Designing a minibinder against an anti-sigma factor antagonist

The target is an anti-sigma factor antagonist from Micromonosporaceae, or possibly one domain of it.

Target sequence: MGYNVETGKEAAMVSKYGISITNGVCGIKLAGELDFANSEQVSDWLFNVIEKNSCPVFELDLAELGFLDSSGISVLVIAARLINRRGAKLQSVNPQPAVRRVIDTTGVNTVLGLR

Starting binder sequence: MREQLKELVEVVNEFARRSRNPLAKRFYRPVAGTLELAREAGTATADKVRELLELAEAGARRYGVDMEEVMDALYEIIRQ

In silico complex, binder last:
């Protein structure tokens, strides 16, 4: 299961994303790109998911995310702050090398709970 | 490096605030945010800061956001 509703021009600039909830963990998957062009759409979805779910842990699966810029970092940091404000934890897993580099370069690996 | 990062954040925020272009405001706010995170972490090196500026410059070019005035100001700060 997962949340995959994007069928249009996603190969060009549109991010794909979904959520699954298992044993108190809200798994959030981001695929494709998260950047200035789509950050508003992704943030609208992501923040709504965080607001609507009372999971003690949110897990961000980055295995299929191929591109991330400053706008995308901002979205993820705001998500982390929303999660932490509610007393929940954010952890992140499986970043591809290029995305890991951006996270490390911006210094947000700790904020995103990156293992 | 901490004082230079503080000044970089202030300059980027000022450009975002003064801009009459909503696209530029939306673009530069996350740039200031990532510089502030680096400042708070206290572990940024000159090379890391340069990489952050290069990422911002590439994004500005890709999305057609004016970058020359901002880059001139930021370069002056790093040169100090």
């Amino acid at each position: 299961m997962g949340y995959n509703v994007e069928t249009g021009k996603e190969a060009a600039m549109v991010s794909k994303y979904g959520i699954s909830i298992t044993n108190g963990v809200c798994g959030i998957k981001l695929a494709g790109e998260l950047d200035f062009a789509n950050s508003e759409q992704v943030s609208d979805w992501l923040f709504n998911v965080i607001e609507k779910n009372s999971c003690p842990v949110f897990e961000l699966d980055l295995a299929e995310l191929g591109f991330l810029d400053s706008s995308g970092i901002s979205v993820l940091v705001i998500a982390a702050r929303l999660i932490n404000r509610r007393g929940a934890k954010l952890q992140s897993v499986n970043p591809q090398p290029a995305v890991r580099r951006v996270i490390d370069t911006t210094g947000v690996n700790t904020v995103l709970g990156l293992r | 490096m901490r004082e230079q990062l503080k000044e970089l954040v202030e300059v980027v925020n000022e450009f975002a605030r003064r801009s009459r272009n909503p696209l530029a405001k939306r673009f530069y706010r996350p740039v200031a945010g990532t510089l502030e995170l680096a400042r708070e972490a206290g572990t940024a090196t000159a090379d890391k800061v340069r990489e952050l500026l290069e990422l911002a410059e590439a994004g500005a070019r890709r999305y057609g956001v004016d970058m020359e005035e901002v880059m001139d100001a930021l370069y002056e700060i790093i040169r100090q």

Every structure and binding outcome described here comes from computation, not from experiment.

1. We begin with Gly59→Lys in the binder's third helix, and computed binding goes up. Glycine makes no steady contact, whereas lysine lies against the target's Phe67 and forms salt bridges with its Glu33 and Asp35. A long, positively charged side chain seems well suited to this acidic loop. The binder's Leu37 and Leu55 also gain contacts, while its Leu23 loses one. This variant becomes the template, the best design so far, on which the next change is made.

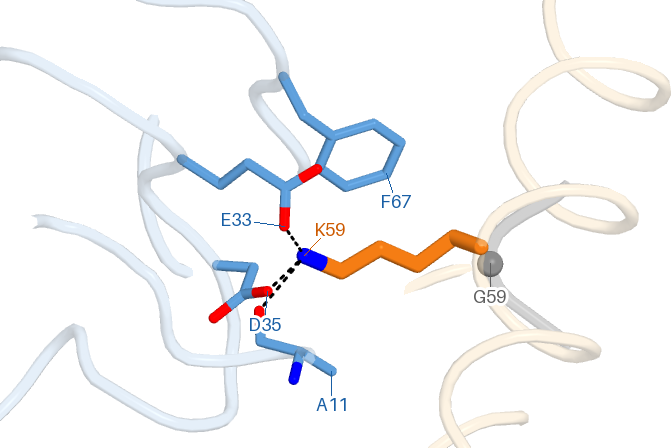
Gly59→Lys near target Glu33, Asp35 and Phe67, with the old binder overlaid on the new pose, the old residue gray, the new orange and the target's residues blue. Only one of the repeated predictions is pictured each time, with dashes for its possible hydrogen bonds; only those that persist from model to model count as bonds in the text.

2. Leu55→Val, one turn back along that helix, is predicted to diminish binding. Leucine rests on the target's Ala98, and valine touches its Phe67 instead. The shorter, branched side chain may fill this space less well, so we keep leucine.

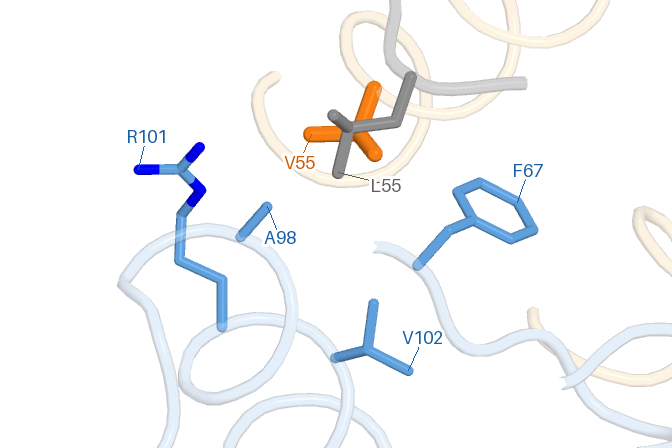
Leu55→Val among target Phe67, Ala98, Arg101 and Val102.

3. In the binder's second helix, Phe27→Asn is strongly disfavored by the calculation. The original ring packs against the target's Phe36, and with asparagine the complex can no longer be placed reliably. A small polar amide is probably a poor partner for that aromatic surface. Phe27 stays.

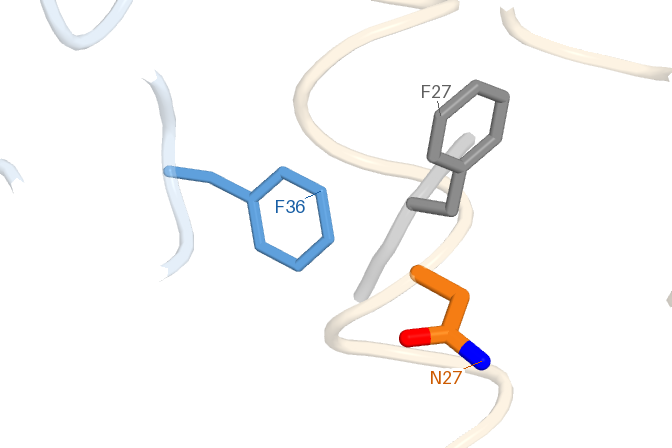
Phe27→Asn beside target Phe36, with the variant overlaid on the earlier pose.

4. With Gly33→Ala, also in the second helix, computed binding goes down. The binder's glycine only grazes the target's Ser70, and the alanine variant has no dependable pose. There may be too little room for even a methyl group, and the template is unchanged.

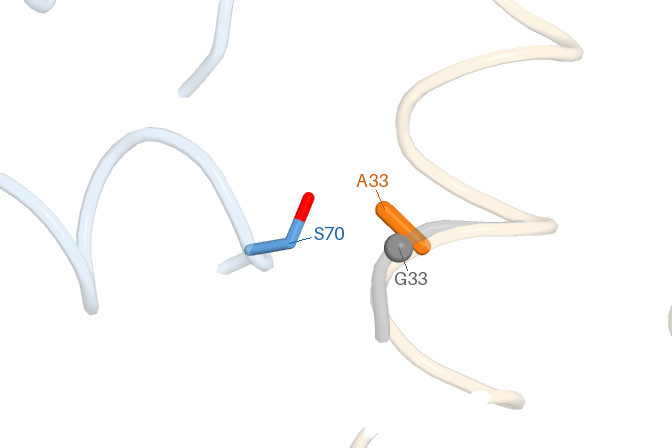
Gly33→Ala next to target Ser70.

5. Leu55→His comes out ahead in the prediction. Where leucine touches the target's Ala98, histidine packs against its Phe67 and Val102 and hydrogen-bonds to the backbone of its Leu68. The ring seems to offer both a flat packing surface and a well-placed polar atom. Elsewhere, the binder's Leu23 returns to target Phe36, and Lys59 packs less against target Asp35 but keeps the salt bridge. His55 joins the template.

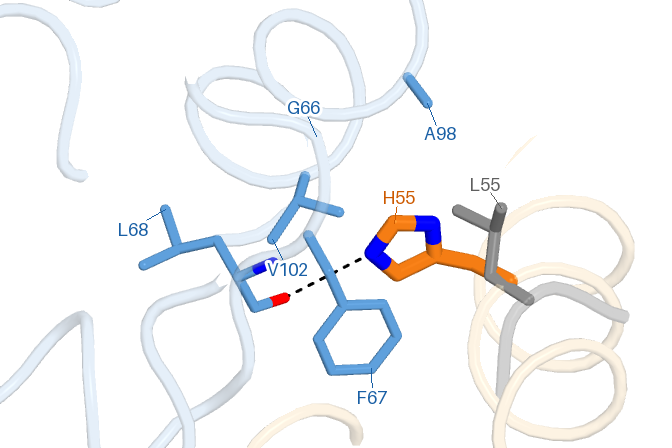
Leu55→His among target Phe67, Leu68, Ala98 and Val102.

6. The Leu37→Gly variant is predicted to bind much more weakly. From the second helix, leucine covers the target's Ser70, Ile73 and Thr106; without it, the binder's placement is uncertain. Glycine likely leaves that patch uncovered and may also loosen the helix. We retain Leu37.

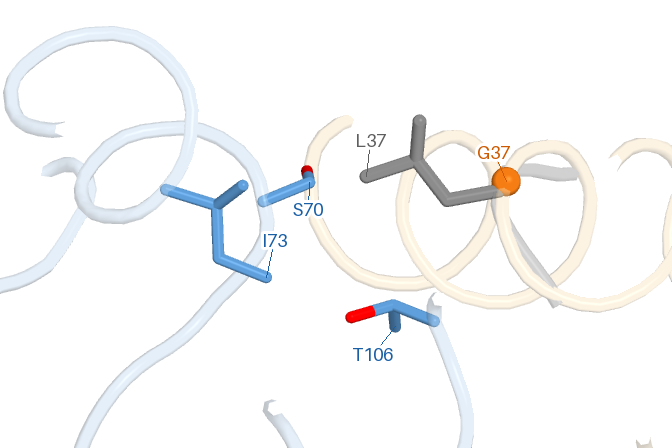
Leu37→Gly facing target Ser70, Ile73 and Thr106, with the variant overlaid on the earlier pose.

7. Pro30→Asp, in the same helix, falls far behind in the prediction. Proline sits against the target's Phe36 and Asp69, and its backbone hydrogen-bonds to target Ser70. Aspartate yields no trustworthy pose, plausibly because it brings a negative charge up against Asp69. We set this change aside.

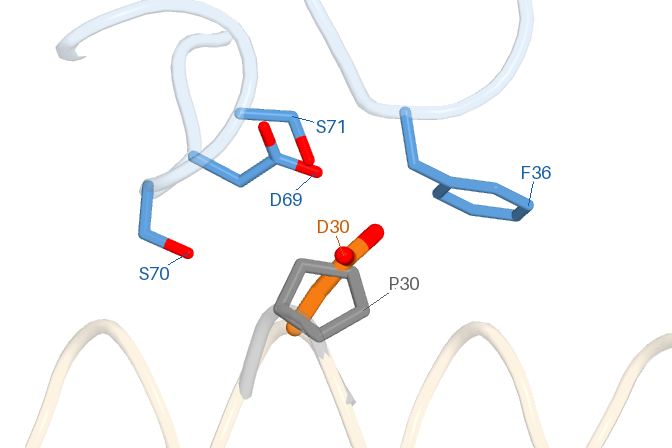
Pro30→Asp near target Phe36, Asp69 and Ser70, with the variant overlaid on the earlier pose.

8. Asp66→Asn, in a binder loop, is predicted to boost binding. Neither residue touches the target steadily. In fact, the binder's Leu23 and Phe27 lose their packing on target Phe36, and its Tyr63 loses a hydrogen bond to target Asp35, so the contacts do not explain the gain. Asn66 is carried forward.

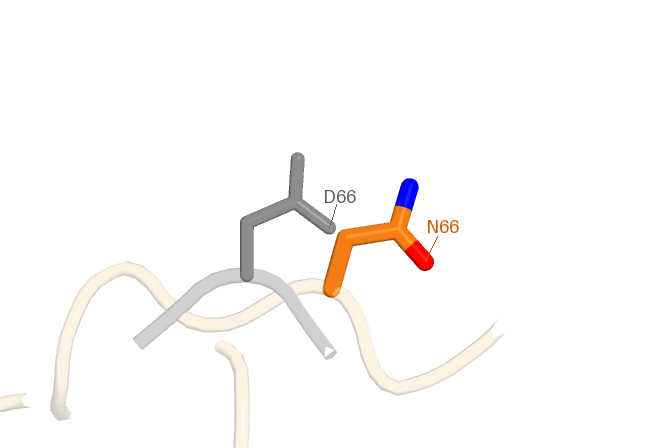
Asp66→Asn, with no target residue close enough to be drawn.

9. When we make Lys59→Arg, computed binding goes down sharply. Lysine bridges the target's Glu33 and Asp35 while lying on its Phe67, but the arginine variant cannot be positioned with confidence. Both are positive, so charge alone is apparently insufficient; the broader guanidinium group may not fit. Lysine remains.

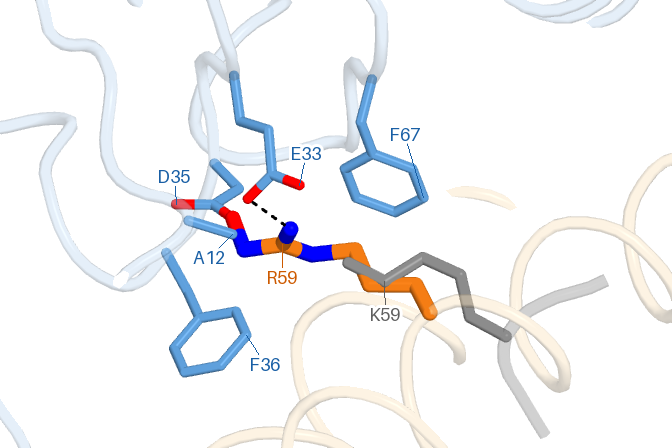
Lys59→Arg near target Glu33, Asp35, Phe36 and Phe67.

10. Lys48→Gln, in the third helix, leaves predicted binding about the same. Lysine brushes the target's Thr105, and glutamine settles against it more fully. That extra contact seems to count for little, and the template keeps Lys48.

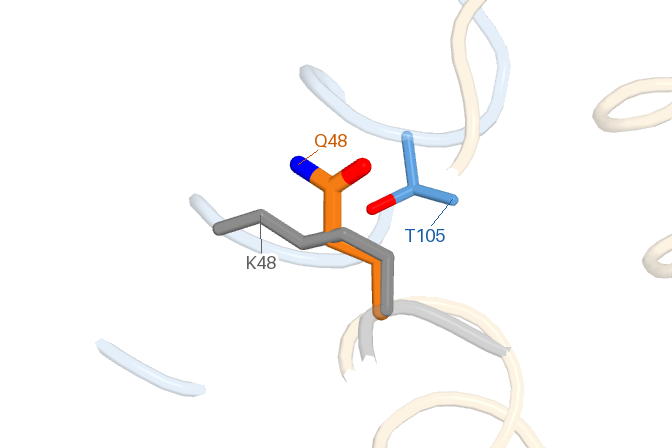
Lys48→Gln beside target Thr105.

11. His55→Phe is disfavored by the calculation. Both rings pack against the target's Phe67, Ala98 and Val102, but phenylalanine cannot hydrogen-bond to the Leu68 backbone. On target Phe36, the binder's Phe27 gains contact as its Tyr63 loses it. The comparison suggests that histidine's advantage lies in its hydrogen bond, and we keep it.

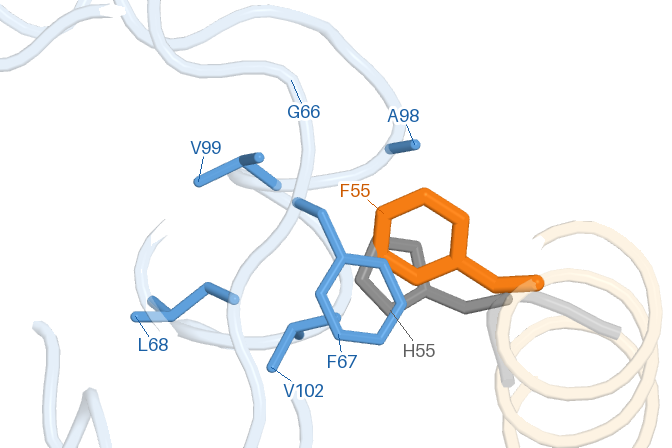
His55→Phe among target Phe67, Leu68, Ala98 and Val102.

12. Glu51→Arg, in the third helix, is predicted to diminish binding greatly. Glutamate forms a salt bridge with the target's Arg101. Arginine still touches that residue, but now two positive charges sit together. Attraction has presumably become repulsion, and Glu51 stays.

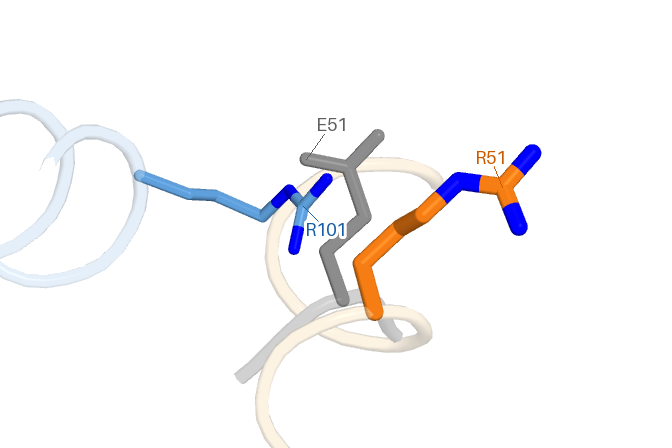
Glu51→Arg opposite target Arg101.

13. Further along that helix, Arg62→Met comes out well behind in the prediction. Arginine pairs with the target's Glu33, while methionine gives up this salt bridge to rest on target Met13. The binder's Phe27 gains packing, but His55 and Lys59 each lose some. A nonpolar contact appears to be a poor exchange for the charge pair, so we hold on to Arg62.

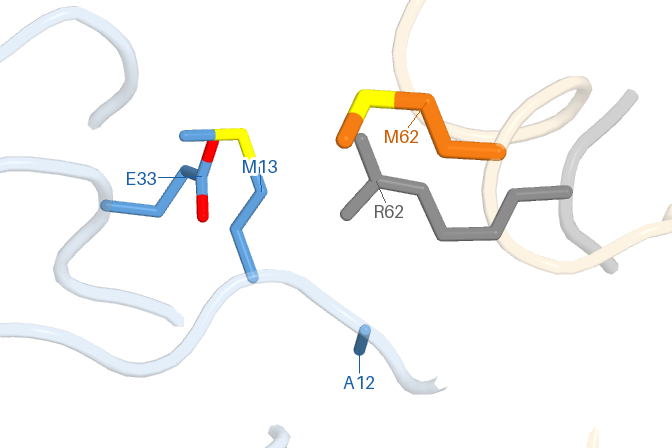
Arg62→Met near target Ala12, Met13 and Glu33.

14. His55→Asp sends computed binding steeply down. Aspartate finds a salt bridge with the target's Arg101, and the binder's Ala41 and Leu52 pick up contacts. Yet histidine's packing on target Phe67, Ala98 and Val102 disappears, along with its hydrogen bond to Leu68. A short, charged side chain probably suits this largely nonpolar site badly. His55 remains in the template.

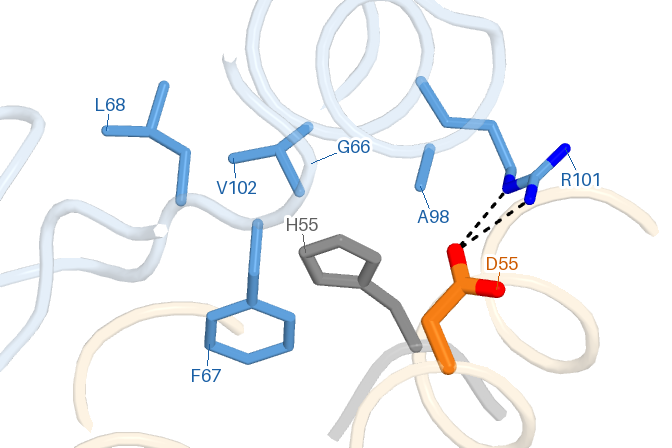
His55→Asp among target Phe67, Leu68, Ala98, Arg101 and Val102.

15. Pro30→Ala is favored by the calculation. Alanine keeps proline's contacts with the target's Phe36 and Asp69, as well as the backbone hydrogen bond to Ser70. Nearby, the binder's Arg26 gains a hydrogen bond to the Phe36 backbone, and Phe27 packs on that residue again. Alanine may allow a more regular helix without introducing aspartate's charge. This variant becomes the template.

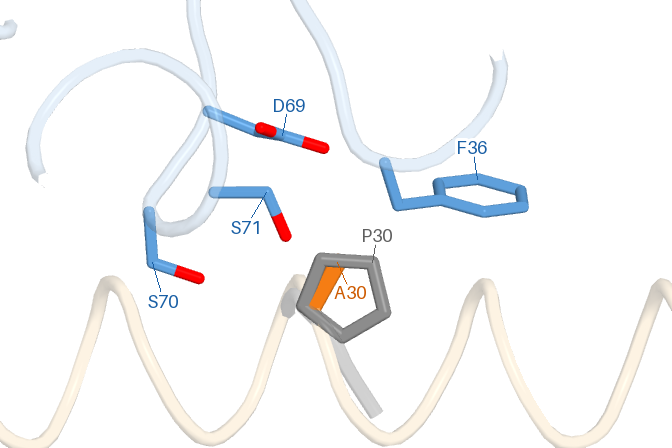
Pro30→Ala near target Phe36, Asp69 and Ser70.

16. With Tyr63→Asn in the third helix, the design is predicted to bind more weakly. Tyrosine leans on the target's Phe36, whereas asparagine scarcely reaches target Met13. The binder's Leu23 and Glu51 gain packing, but His55 loses its hydrogen bond to target Leu68 and its contact with Val102. The ring may help seat the whole helix, and we keep Tyr63.

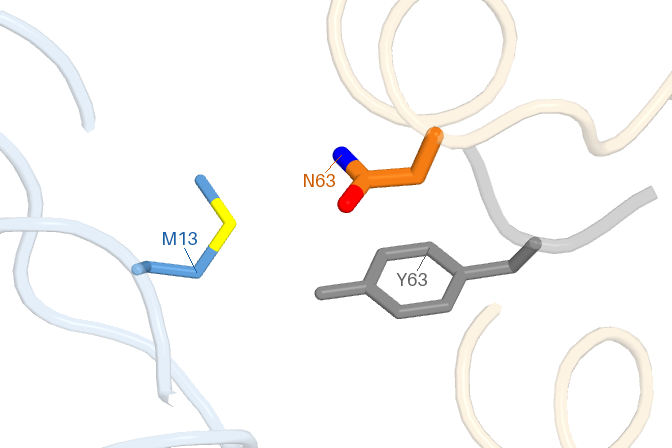
Tyr63→Asn near target Met13, with the old binder overlaid on the new pose.

The best design overall is variant 15, which combines Gly59→Lys, Leu55→His, Asp66→Asn and Pro30→Ala. It is predicted to bind far more tightly than the starting design, with a confidently modelled interface.

Final binder sequence: MREQLKELVEVVNEFARRSRNPLAKRFYRAVAGTLELAREAGTATADKVRELLEHAEAKARRYGVNMEEVMDALYEIIRQ

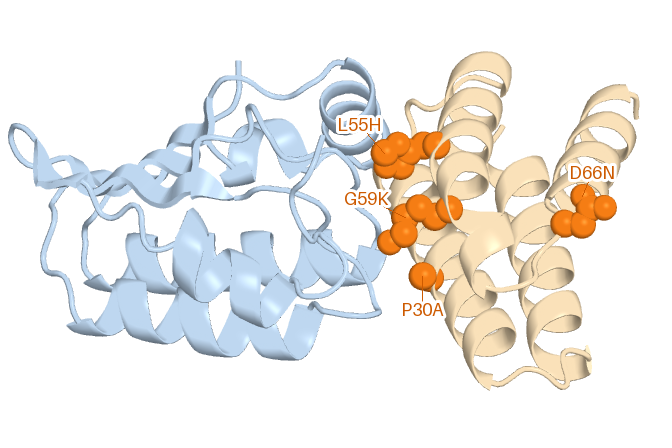
The final complex, with the target pale blue, the binder pale orange and the side chains that differ from the start as orange spheres.

So what does this target want? The predictions favor matched charges from the binder's third helix: Lys59 and Arg62 facing the target's acidic Glu33 and Asp35 loop, and Glu51 facing its Arg101. Between them, they favor histidine at binder position 55, which both packs against target Phe67, Ala98 and Val102 and hydrogen-bonds to the Leu68 backbone. They also favor aromatic rings at binder positions 27 and 63 against target Phe36, and leucine at 37 over target Ser70, Ile73 and Thr106.

Where the second helix passes the target's Asp69 and Ser70, the calculations prefer small, uncharged binder residues, Ala30 and Gly33. Asn66 is favored for reasons the contacts do not reveal, and position 48 accepts lysine or glutamine. The predictions argue against placing like charges together, stripping away packing side chains or trading His55's packing for a salt bridge, and even the conservative swap of Lys59 for arginine is one to avoid.